Designing a nanobody against an Advenella DUF302 protein

How can a binder cover the nonpolar parts of a mostly helical surface while accommodating the charged and polar groups among them? That is the problem posed by this site on a DUF302 domain-containing protein from Advenella. All structures and binding outcomes here are computed predictions, not laboratory measurements.

Target sequence: MLSTFKRILVATSIIGMSILSNSASAQSPHQFKSAYSFEDTVSRLESGIKDKGMSVFAVIDHAEAAKNAGLTMPPTKVIIFGNPKAGTPLMVKYPALALDLPLRVLVNQDQSGVNVIMHPYQTAFNNLQLPVQDGEALGQAEKLVQKLVMQQ

Starting nanobody: QVQLQESGGGLVQPGGSLRLSCAASGDGYRILIAGWYRQAPGHQRELVAVKISEDFTFYTESVKGRFTISRDNARKMVYLQMNSLKPEDTAVYYCNALFLDLRTPSFPVYDYWGQGTQVTVSS

Co-folded model of the target and the binder:
């Protein structure tokens, strides 16, 4: 009796994992090592984003916020950016996307250097079961970030 | 270099129709997003219509049901069909497009504007 319940549970788990594995498309964060210092990486992103006709809506300085609270952390900034011409129609049609737009890029510094980190736009689209084709411009903006911080 | 050229503006009576055309020139680019904007004297430039994908168009509320944006990718043309025109539609109309550089498709290349075409709706 106990061995029969174990076999059923194991079979259900195996089938469940196989189905989830075949239908799941997990997107890892984009992570790049910058070829530049922390300050130059942030400056190149801000200038390059603006040069391509996009907006920088905010820069969150986590290390400065920590300092103002009497705490210390390594250099850490989040740049919030996008193009309202692409983003606004998306958010009107798909209101829940406003949680994940505009795009965000993290710049942080650790012992190995400067990291540039962002989520693929497909993560939000897939979670909301939206057609990823509607986000092609967001994907091109992500490729711009990579180009701006990688030595070419 | 990519250029956008609008045509089809003019003077029309209220209730009339116009079709604006926007020709994109240049090789090695694909239109990613195309749109129409307008600017009346003393006002800020405002969005009229944008085409995000084949199945995704967006219109400002004041033109919804009267205006239709379309594209001909083979001819690199963007159109705005304007029906049931009203005096408040009087403005300079600008074509706008984001292009993908097919030689370096890693990012949107350019945000281009046309020179504008005048639309005047008056009796």
């Amino acid at each position: 009796m106990l061995s029969t319940f174990k076999r059923i549970l194991v079979a259900t788990s195996i089938i469940g994992m196989s189905i989830l594995s075949n239908s799941a498309s997990a997107q890892s964060p984009h992570q790049f090592k910058s070829a530049y210092s922390f300050e130059d990486t942030v400056s190149r992103l801000e200038s390059g984003i603006k040069d391509k006709g996009m907006s920088v809506f905010a820069v969150i300085d986590h290390a400065e916020a920590a300092k103002n609270a009497g705490l210390t952390m390594p250099p850490t900034k989040v740049i919030i950016f996008g193009n309202p011409k692409a983003g606004t129609p998306l958010m009107v049609k798909y209101p829940a996307l406003a949680l994940d737009l505009p795009l965000r890029v993290l710049v942080n510094q650790d012992q190995s250097g400067v990291n540039v980190i962002m989520h693929p736009y497909q993560t939000a689209f897939n979670n909301l079961q939206l057609p990823v084709q509607d986000g092609e411009a967001l994907g091109q903006a992500e490729k711009l970030v990579q180009k701006l911080v990688m030595q070419q | 270099q990519v250029q956008l050229q609008e045509s089809g503006g003019g003077l029309v009576q209220p209730g009339g129709s116009l079709r604006l055309s926007c020709a994109a020139s240049g090789d090695g680019y694909r239109i990613l997003i195309a749109g129409w904007y307008r600017q009346a004297p003393g006002h800020q430039r405002e969005l009229v219509a944008v085409k995000i994908s084949e199945d995704f168009t967006f219109y400002t509320e004041s033109v919804k049901g009267r205006f239709t944006i379309s594209r001909d990718n083979a001819r690199k043309m963007v159109y705005l069909q304007m029906n049931s025109l009203k005096p408040e539609d009087t403005a300079v109309y600008y074509c706008n497009a984001l292009f993908l550089d097919l030689r370096t498709p890693s990012f949107p290349v350019y945000d281009y504007w046309g020179q504008g075409t005048q639309v005047t709706v008056s009796s």

Numbering runs sequentially along each chain, not by an antibody scheme. Every change is made to the template, meaning the best nanobody so far.

Trial 1. Problem: Do Pro108Leu and Asp111Tyr, both in CDR3, leave predicted binding unchanged? Solution: No, it goes down. In the template, Pro108 rests against target Gln140, and Asp111 forms a salt bridge with target Lys85. Tyrosine cannot supply that charge, which may matter, but the variant cannot be placed reliably, so its contacts are unknown. The template stays.

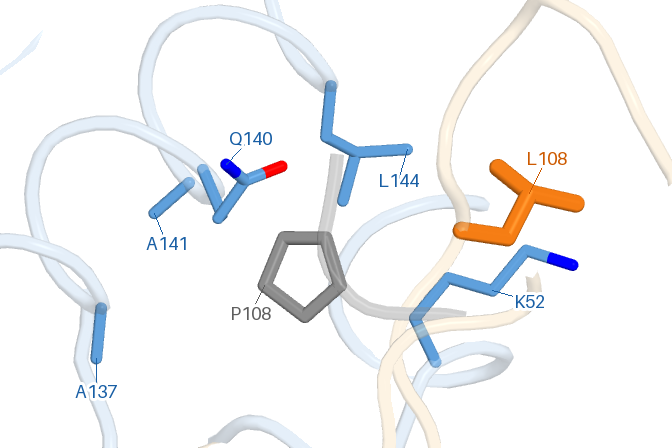
Pro108Leu near target Gln140 and Leu144, with the old side chain gray, the new one orange and target residues blue. Each close-up shows one of several predicted models, with close polar atoms joined by dashes; some don't hold up in repeat predictions, and the text doesn't count them.

Trial 2. Problem: What is the predicted effect on binding of Phe56Ile in CDR2 with Tyr110Asp in CDR3? Solution: Positive. Ile56 keeps the ring's contacts with target Pro89, Lys93 and Asp134 and exchanges Leu90 for Tyr94, while binder Ile52 picks up target Ala86 and Leu90. Asp110 grazes target Asp51 and Lys52, where tyrosine has no lasting contact. CDR2 may fit better, though neither change is tested alone. Both enter the template.

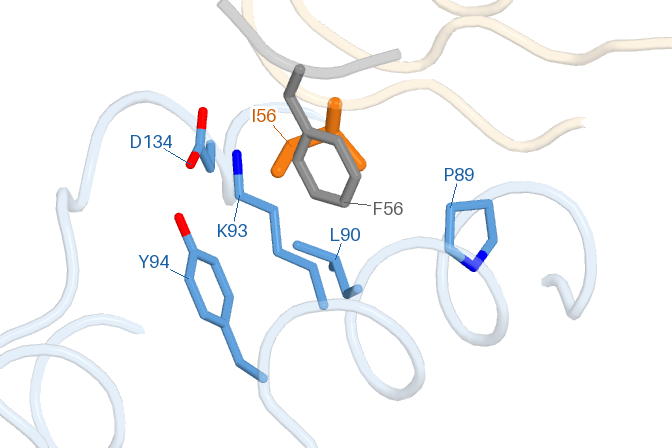
Phe56Ile among target Pro89, Leu90, Lys93, Tyr94 and Asp134.

Trial 3. Problem: Following Ser106Tyr and Pro108Ala in CDR3, how does the binder compare with the template? Solution: It is predicted to bind comparably. Serine only brushes target Lys147, whereas tyrosine lies against Lys147 and Met150. Binder position 108 stays marginal, and binder Phe107 loses target Lys147, perhaps cancelling the gain. Neither change is kept.

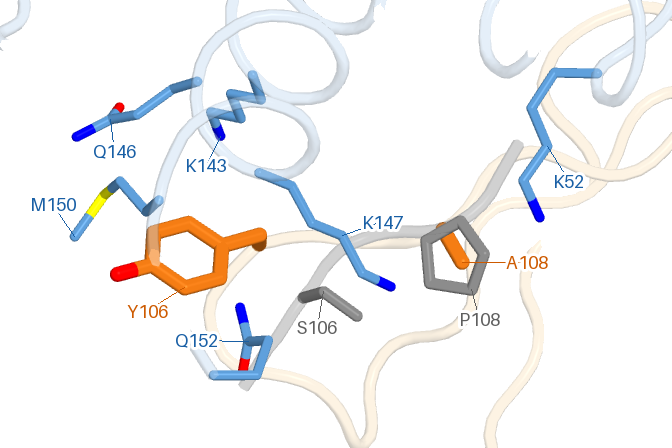
Ser106Tyr and Pro108Ala near target Lys52, Lys147 and Met150, with the old binder laid onto the new pose.

Trial 4. Problem: With Phe58Tyr in CDR2 and Leu98Glu in CDR3, is the variant expected to bind less or more avidly than the template? Solution: More avidly. Either ring at position 58 covers target Pro89 and Val92. Glu98 turns leucine's faint contact with target Asn83 into a hydrogen bond, suggesting that a polar group suits this spot, although the credit cannot be separated. Both changes carry forward.

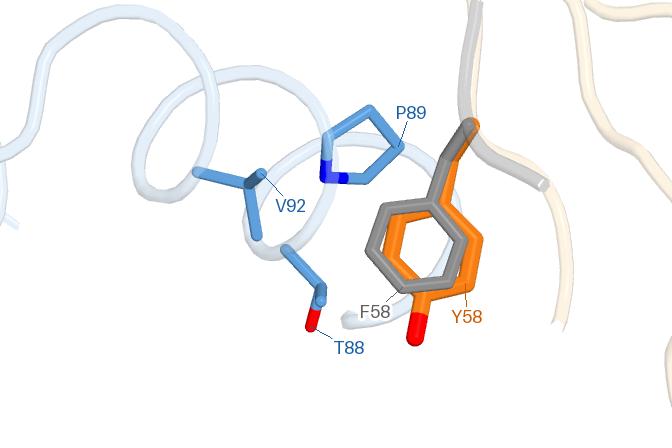
Phe58Tyr beside target Thr88, Pro89 and Val92.

Trial 5. Problem: Is the variant with Asp55Ser in CDR2 and Glu98Asp and Val109Ala in CDR3 predicted to be the better binder? Solution: Yes, predicted better. Ser55 replaces a likely repulsion from target Asp134 with a hydrogen bond. Asp98 trades the bond to target Asn83 for a salt bridge with Lys85. Whereas Val109 skims target Lys52, Ala109 nestles against target Gln140 and hydrogen-bonds to it through the backbone. Binder Pro105 and Pro108 also reach target Lys143. Any of the three changes may contribute, and all join the template.

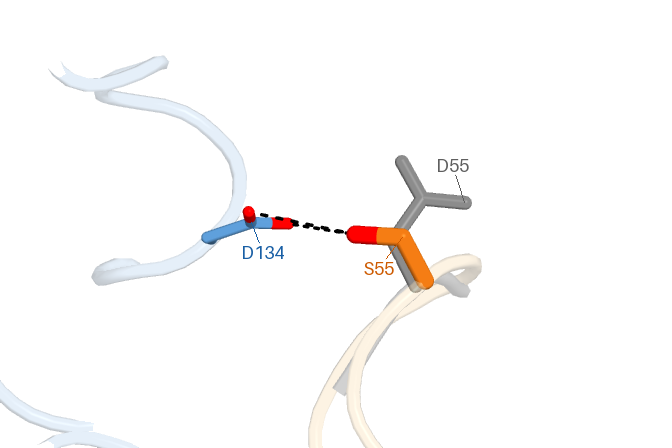
Asp55Ser beside target Asp134.

Trial 6. Problem: What happens to binding with Leu32Phe in CDR1, Ile52Val in CDR2 and Ala109Leu in CDR3? Solution: It is predicted to fall sharply. Phe32 adds target Ala137 to leucine's contacts with Glu136 and Gln140, but the shorter Val52 loses target Leu90. Leu109 gives up target Gln140, and CDR3 loses its hold on target Lys143. Too little bulk at 52 or too much at 109 could be responsible. The template stays.

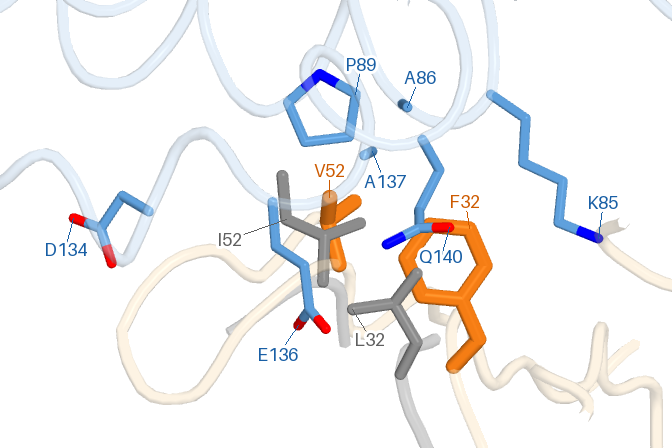
Ile52Val and Leu32Phe near target Ala86, Pro89, Glu136, Ala137 and Gln140.

Trial 7. Problem: Do Ile52Leu in CDR2 and Leu100Gly in CDR3 leave predicted binding unchanged? Solution: No, it drops steeply. Leu52 keeps target Ala86 and Leu90 but misses Pro89, and Gly100 loses leucine's light contact with target Gln140 and Lys143. Binder Pro105 and Pro108 also release that lysine. Altered branching or a floppier loop may explain the result. Neither change is kept.

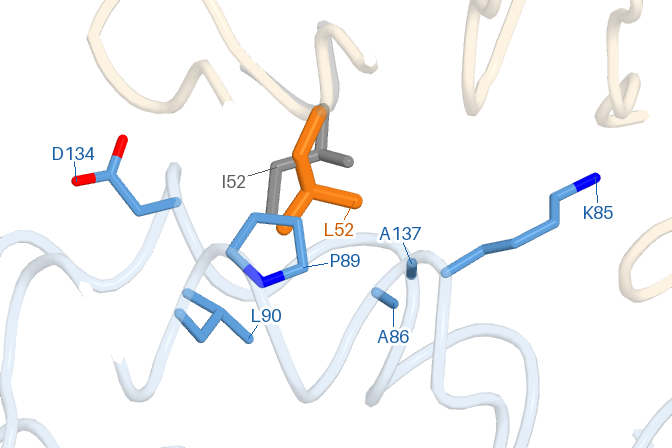
Ile52Leu near target Ala86, Pro89 and Leu90.

Trial 8. Problem: What is the predicted effect on binding of Ser106Thr, Ala109Glu and Asp110Arg in CDR3? Solution: Negative. Thr106, like serine, hardly meets the target. Glu109 loses the backbone hydrogen bond to target Gln140, and Arg110 forfeits the salt bridge that Asp110 now makes with target Lys52. Reversing a charge beside lysine is plausibly costly, though it is not isolated here. The template stays.

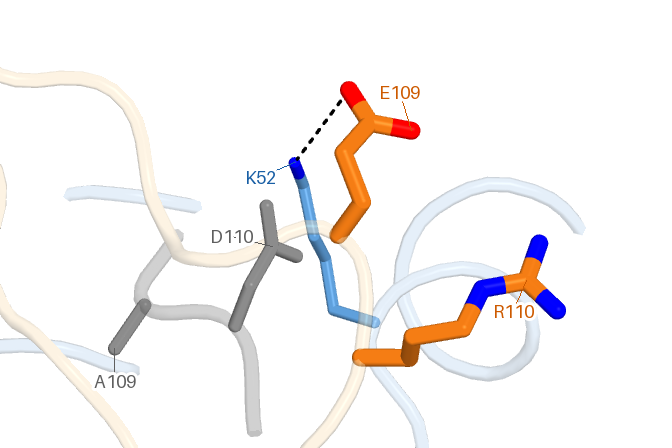
Ala109Glu and Asp110Arg near target Lys52, with the old binder laid onto the new pose.

Trial 9. Problem: Following Ile52Arg and Ile56Thr in CDR2 and Asp98Glu in CDR3, how does the binder compare with the template? Solution: It is predicted to bind far worse. The template's two isoleucines cover the patch around target Pro89, and Asp98 pairs with target Lys85. No dependable arrangement emerges for the variant, so a mismatch between polar side chains and that largely nonpolar patch is only an inference. All three changes are dropped.

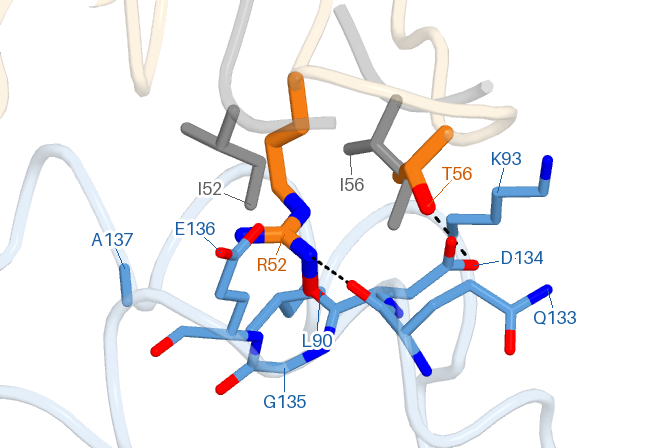
Ile52Arg and Ile56Thr with target Leu90, Lys93 and Asp134.

Trial 10. Problem: With Ser53Tyr in CDR2 and Asp98Gln and Ala109Ser in CDR3, is the variant expected to bind less or more avidly? Solution: Much less avidly. The original residues engage target Asp134, Lys85 and Gln140, respectively. Tyrosine may crowd the site of serine's hydrogen bond, and glutamine lacks the charge for a salt bridge, but the variant's placement is too uncertain to confirm either idea. The template stays.

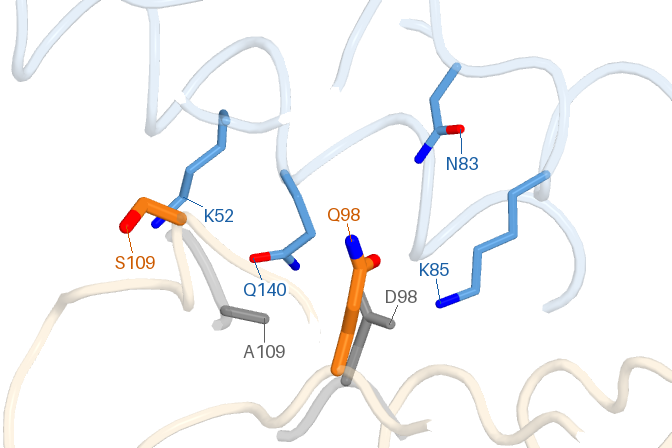
Ala109Ser and Asp98Gln near target Lys85 and Gln140, with the variant laid onto the earlier design's pose.

Trial 11. Problem: Is the variant with Ile52Val and Tyr58Ser in CDR2 and Pro108Asn in CDR3 predicted to be the better binder? Solution: No, predicted worse. Val52 again misses target Leu90, and Ser58 keeps target Pro89 but loses Thr88 and Val92. Pro108 sits against target Lys143, Leu144 and Lys147, whereas asparagine only grazes Lys52 and Lys147. Thinner nonpolar packing is a likely cause. None of the changes carries forward.

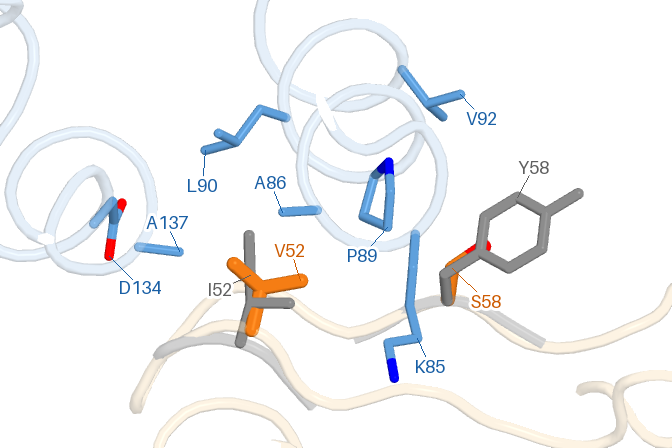
Ile52Val and Tyr58Ser near target Ala86, Pro89, Leu90 and Val92.

Trial 12. Problem: What happens to binding with Asn96Tyr and Asp110Glu in CDR3? Solution: It is predicted to weaken greatly. Glu110 preserves the salt bridge with target Lys52. Tyr96 leans on target Lys85 in place of asparagine's hydrogen bond, and binder Asp98 and Val50 both lose that lysine. The ring may disrupt the lysine's polar partnerships, although a cost from Glu110 cannot be excluded. The template stays.

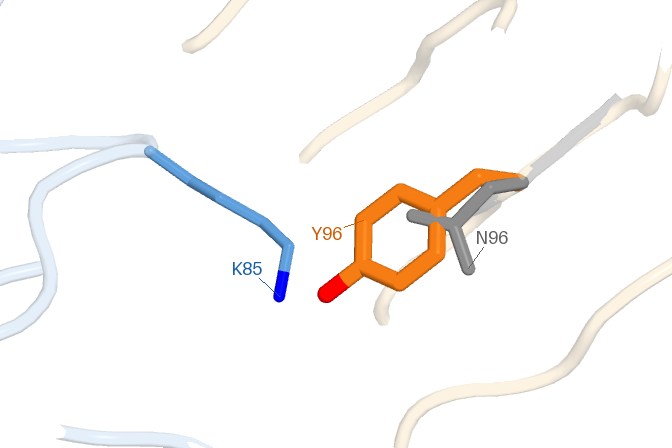
Asn96Tyr beside target Lys85.

Trial 13. Problem: Does Phe107Glu in CDR3 leave predicted binding unchanged? Solution: No, it goes up. Phenylalanine only brushes target Gln140 and Lys143, while glutamate lies along target Lys147 and forms a salt bridge with it. This lone change earns the credit, probably because it replaces an underused ring with a complementary charge. It enters the template.

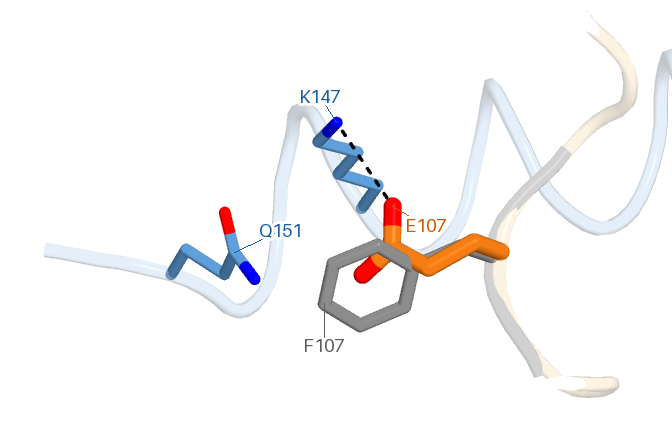
Phe107Glu near target Lys147 and Gln151.

Trial 14. Problem: What is the predicted effect on binding of Ile33Met in CDR1, Tyr58Trp in CDR2 and Ala109Ile in CDR3? Solution: Negative. Met33 keeps target Lys85 but swaps Ala137 for Ala86, and Trp58 loses target Val92. Ile109 lacks alanine's backbone hydrogen bonds to target Lys52 and Gln140, perhaps because its bulk holds the loop away. The effects cannot be separated, and the template stays.

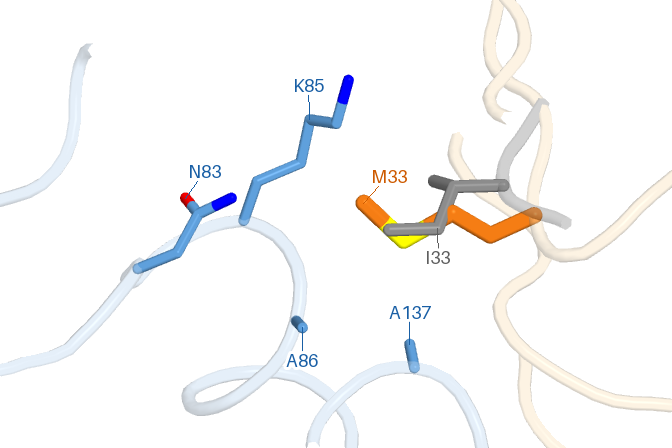
Ile33Met among target Asn83, Lys85, Ala86 and Ala137.

Trial 15. Problem: Following Pro105Gly and Ser106Asp in CDR3, how does the binder compare with the template? Solution: It is predicted to bind worse. Asp106 turns serine's glancing contact with target Lys143 into a salt bridge, but Gly105 loses proline's backbone hydrogen bond to that lysine. Binder Ala109 also loses both of its backbone bonds to the target. A loosened loop may outweigh the new charge pair. Neither change is kept.

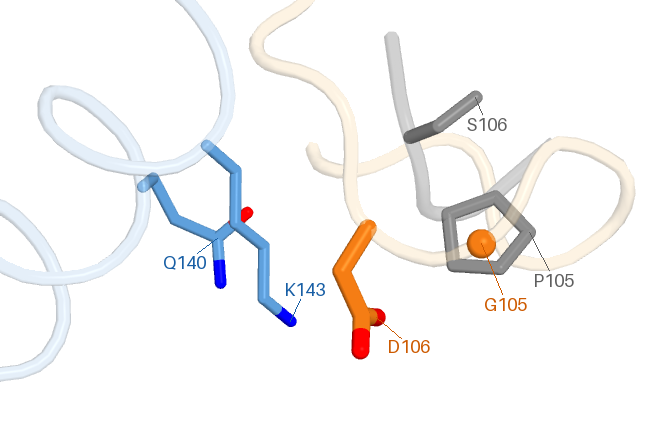
Ser106Asp and Pro105Gly near target Gln140 and Lys143, with the old binder laid onto the new pose.

The best design overall comes from trial 13 and carries Asp55Ser, Phe56Ile, Phe58Tyr, Leu98Asp, Phe107Glu, Val109Ala and Tyr110Asp. It is predicted to bind far better than the starting nanobody, with a confidently modelled interface.

Final nanobody: QVQLQESGGGLVQPGGSLRLSCAASGDGYRILIAGWYRQAPGHQRELVAVKISESITYYTESVKGRFTISRDNARKMVYLQMNSLKPEDTAVYYCNADFLDLRTPSEPADDYWGQGTQVTVSS

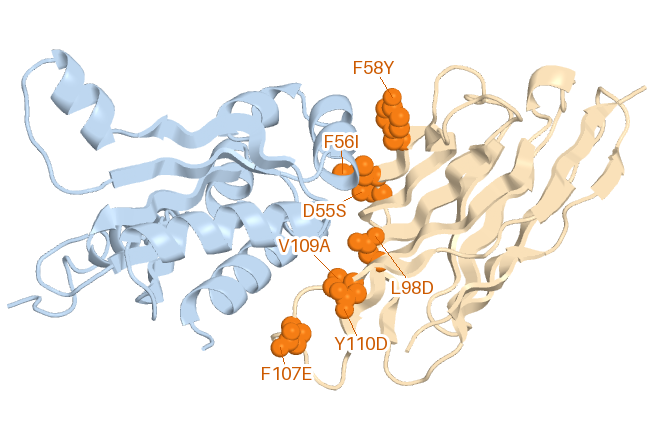
The whole final complex, with the target pale blue, the binder pale orange and side chains that differ from the start as orange spheres.

The predictions favor a nonpolar CDR2 face, with Ile52, Ile56 and Tyr58 around target Pro89, and small hydrogen-bonding serines at 53 and 55 beside target Asp134. In CDR1, Arg30 pairs with target Glu136, while Leu32 and Ile33 cover target Ala137. In CDR3, they favor acidic Asp98, Glu107 and Asp110 opposite target Lys85, Lys147 and Lys52, respectively, with binder Asn96 also bonding to target Lys85. Binder Pro105, Pro108 and a small Ala109 appear to hold the loop against the target helix bearing Gln140 and Lys143.

The cautions are inferred from combined changes. The predictions disfavor replacing binder Ile52, adding bulk at 53, 96 or 109, removing the acids that face target lysines, and loosening CDR3 with glycine.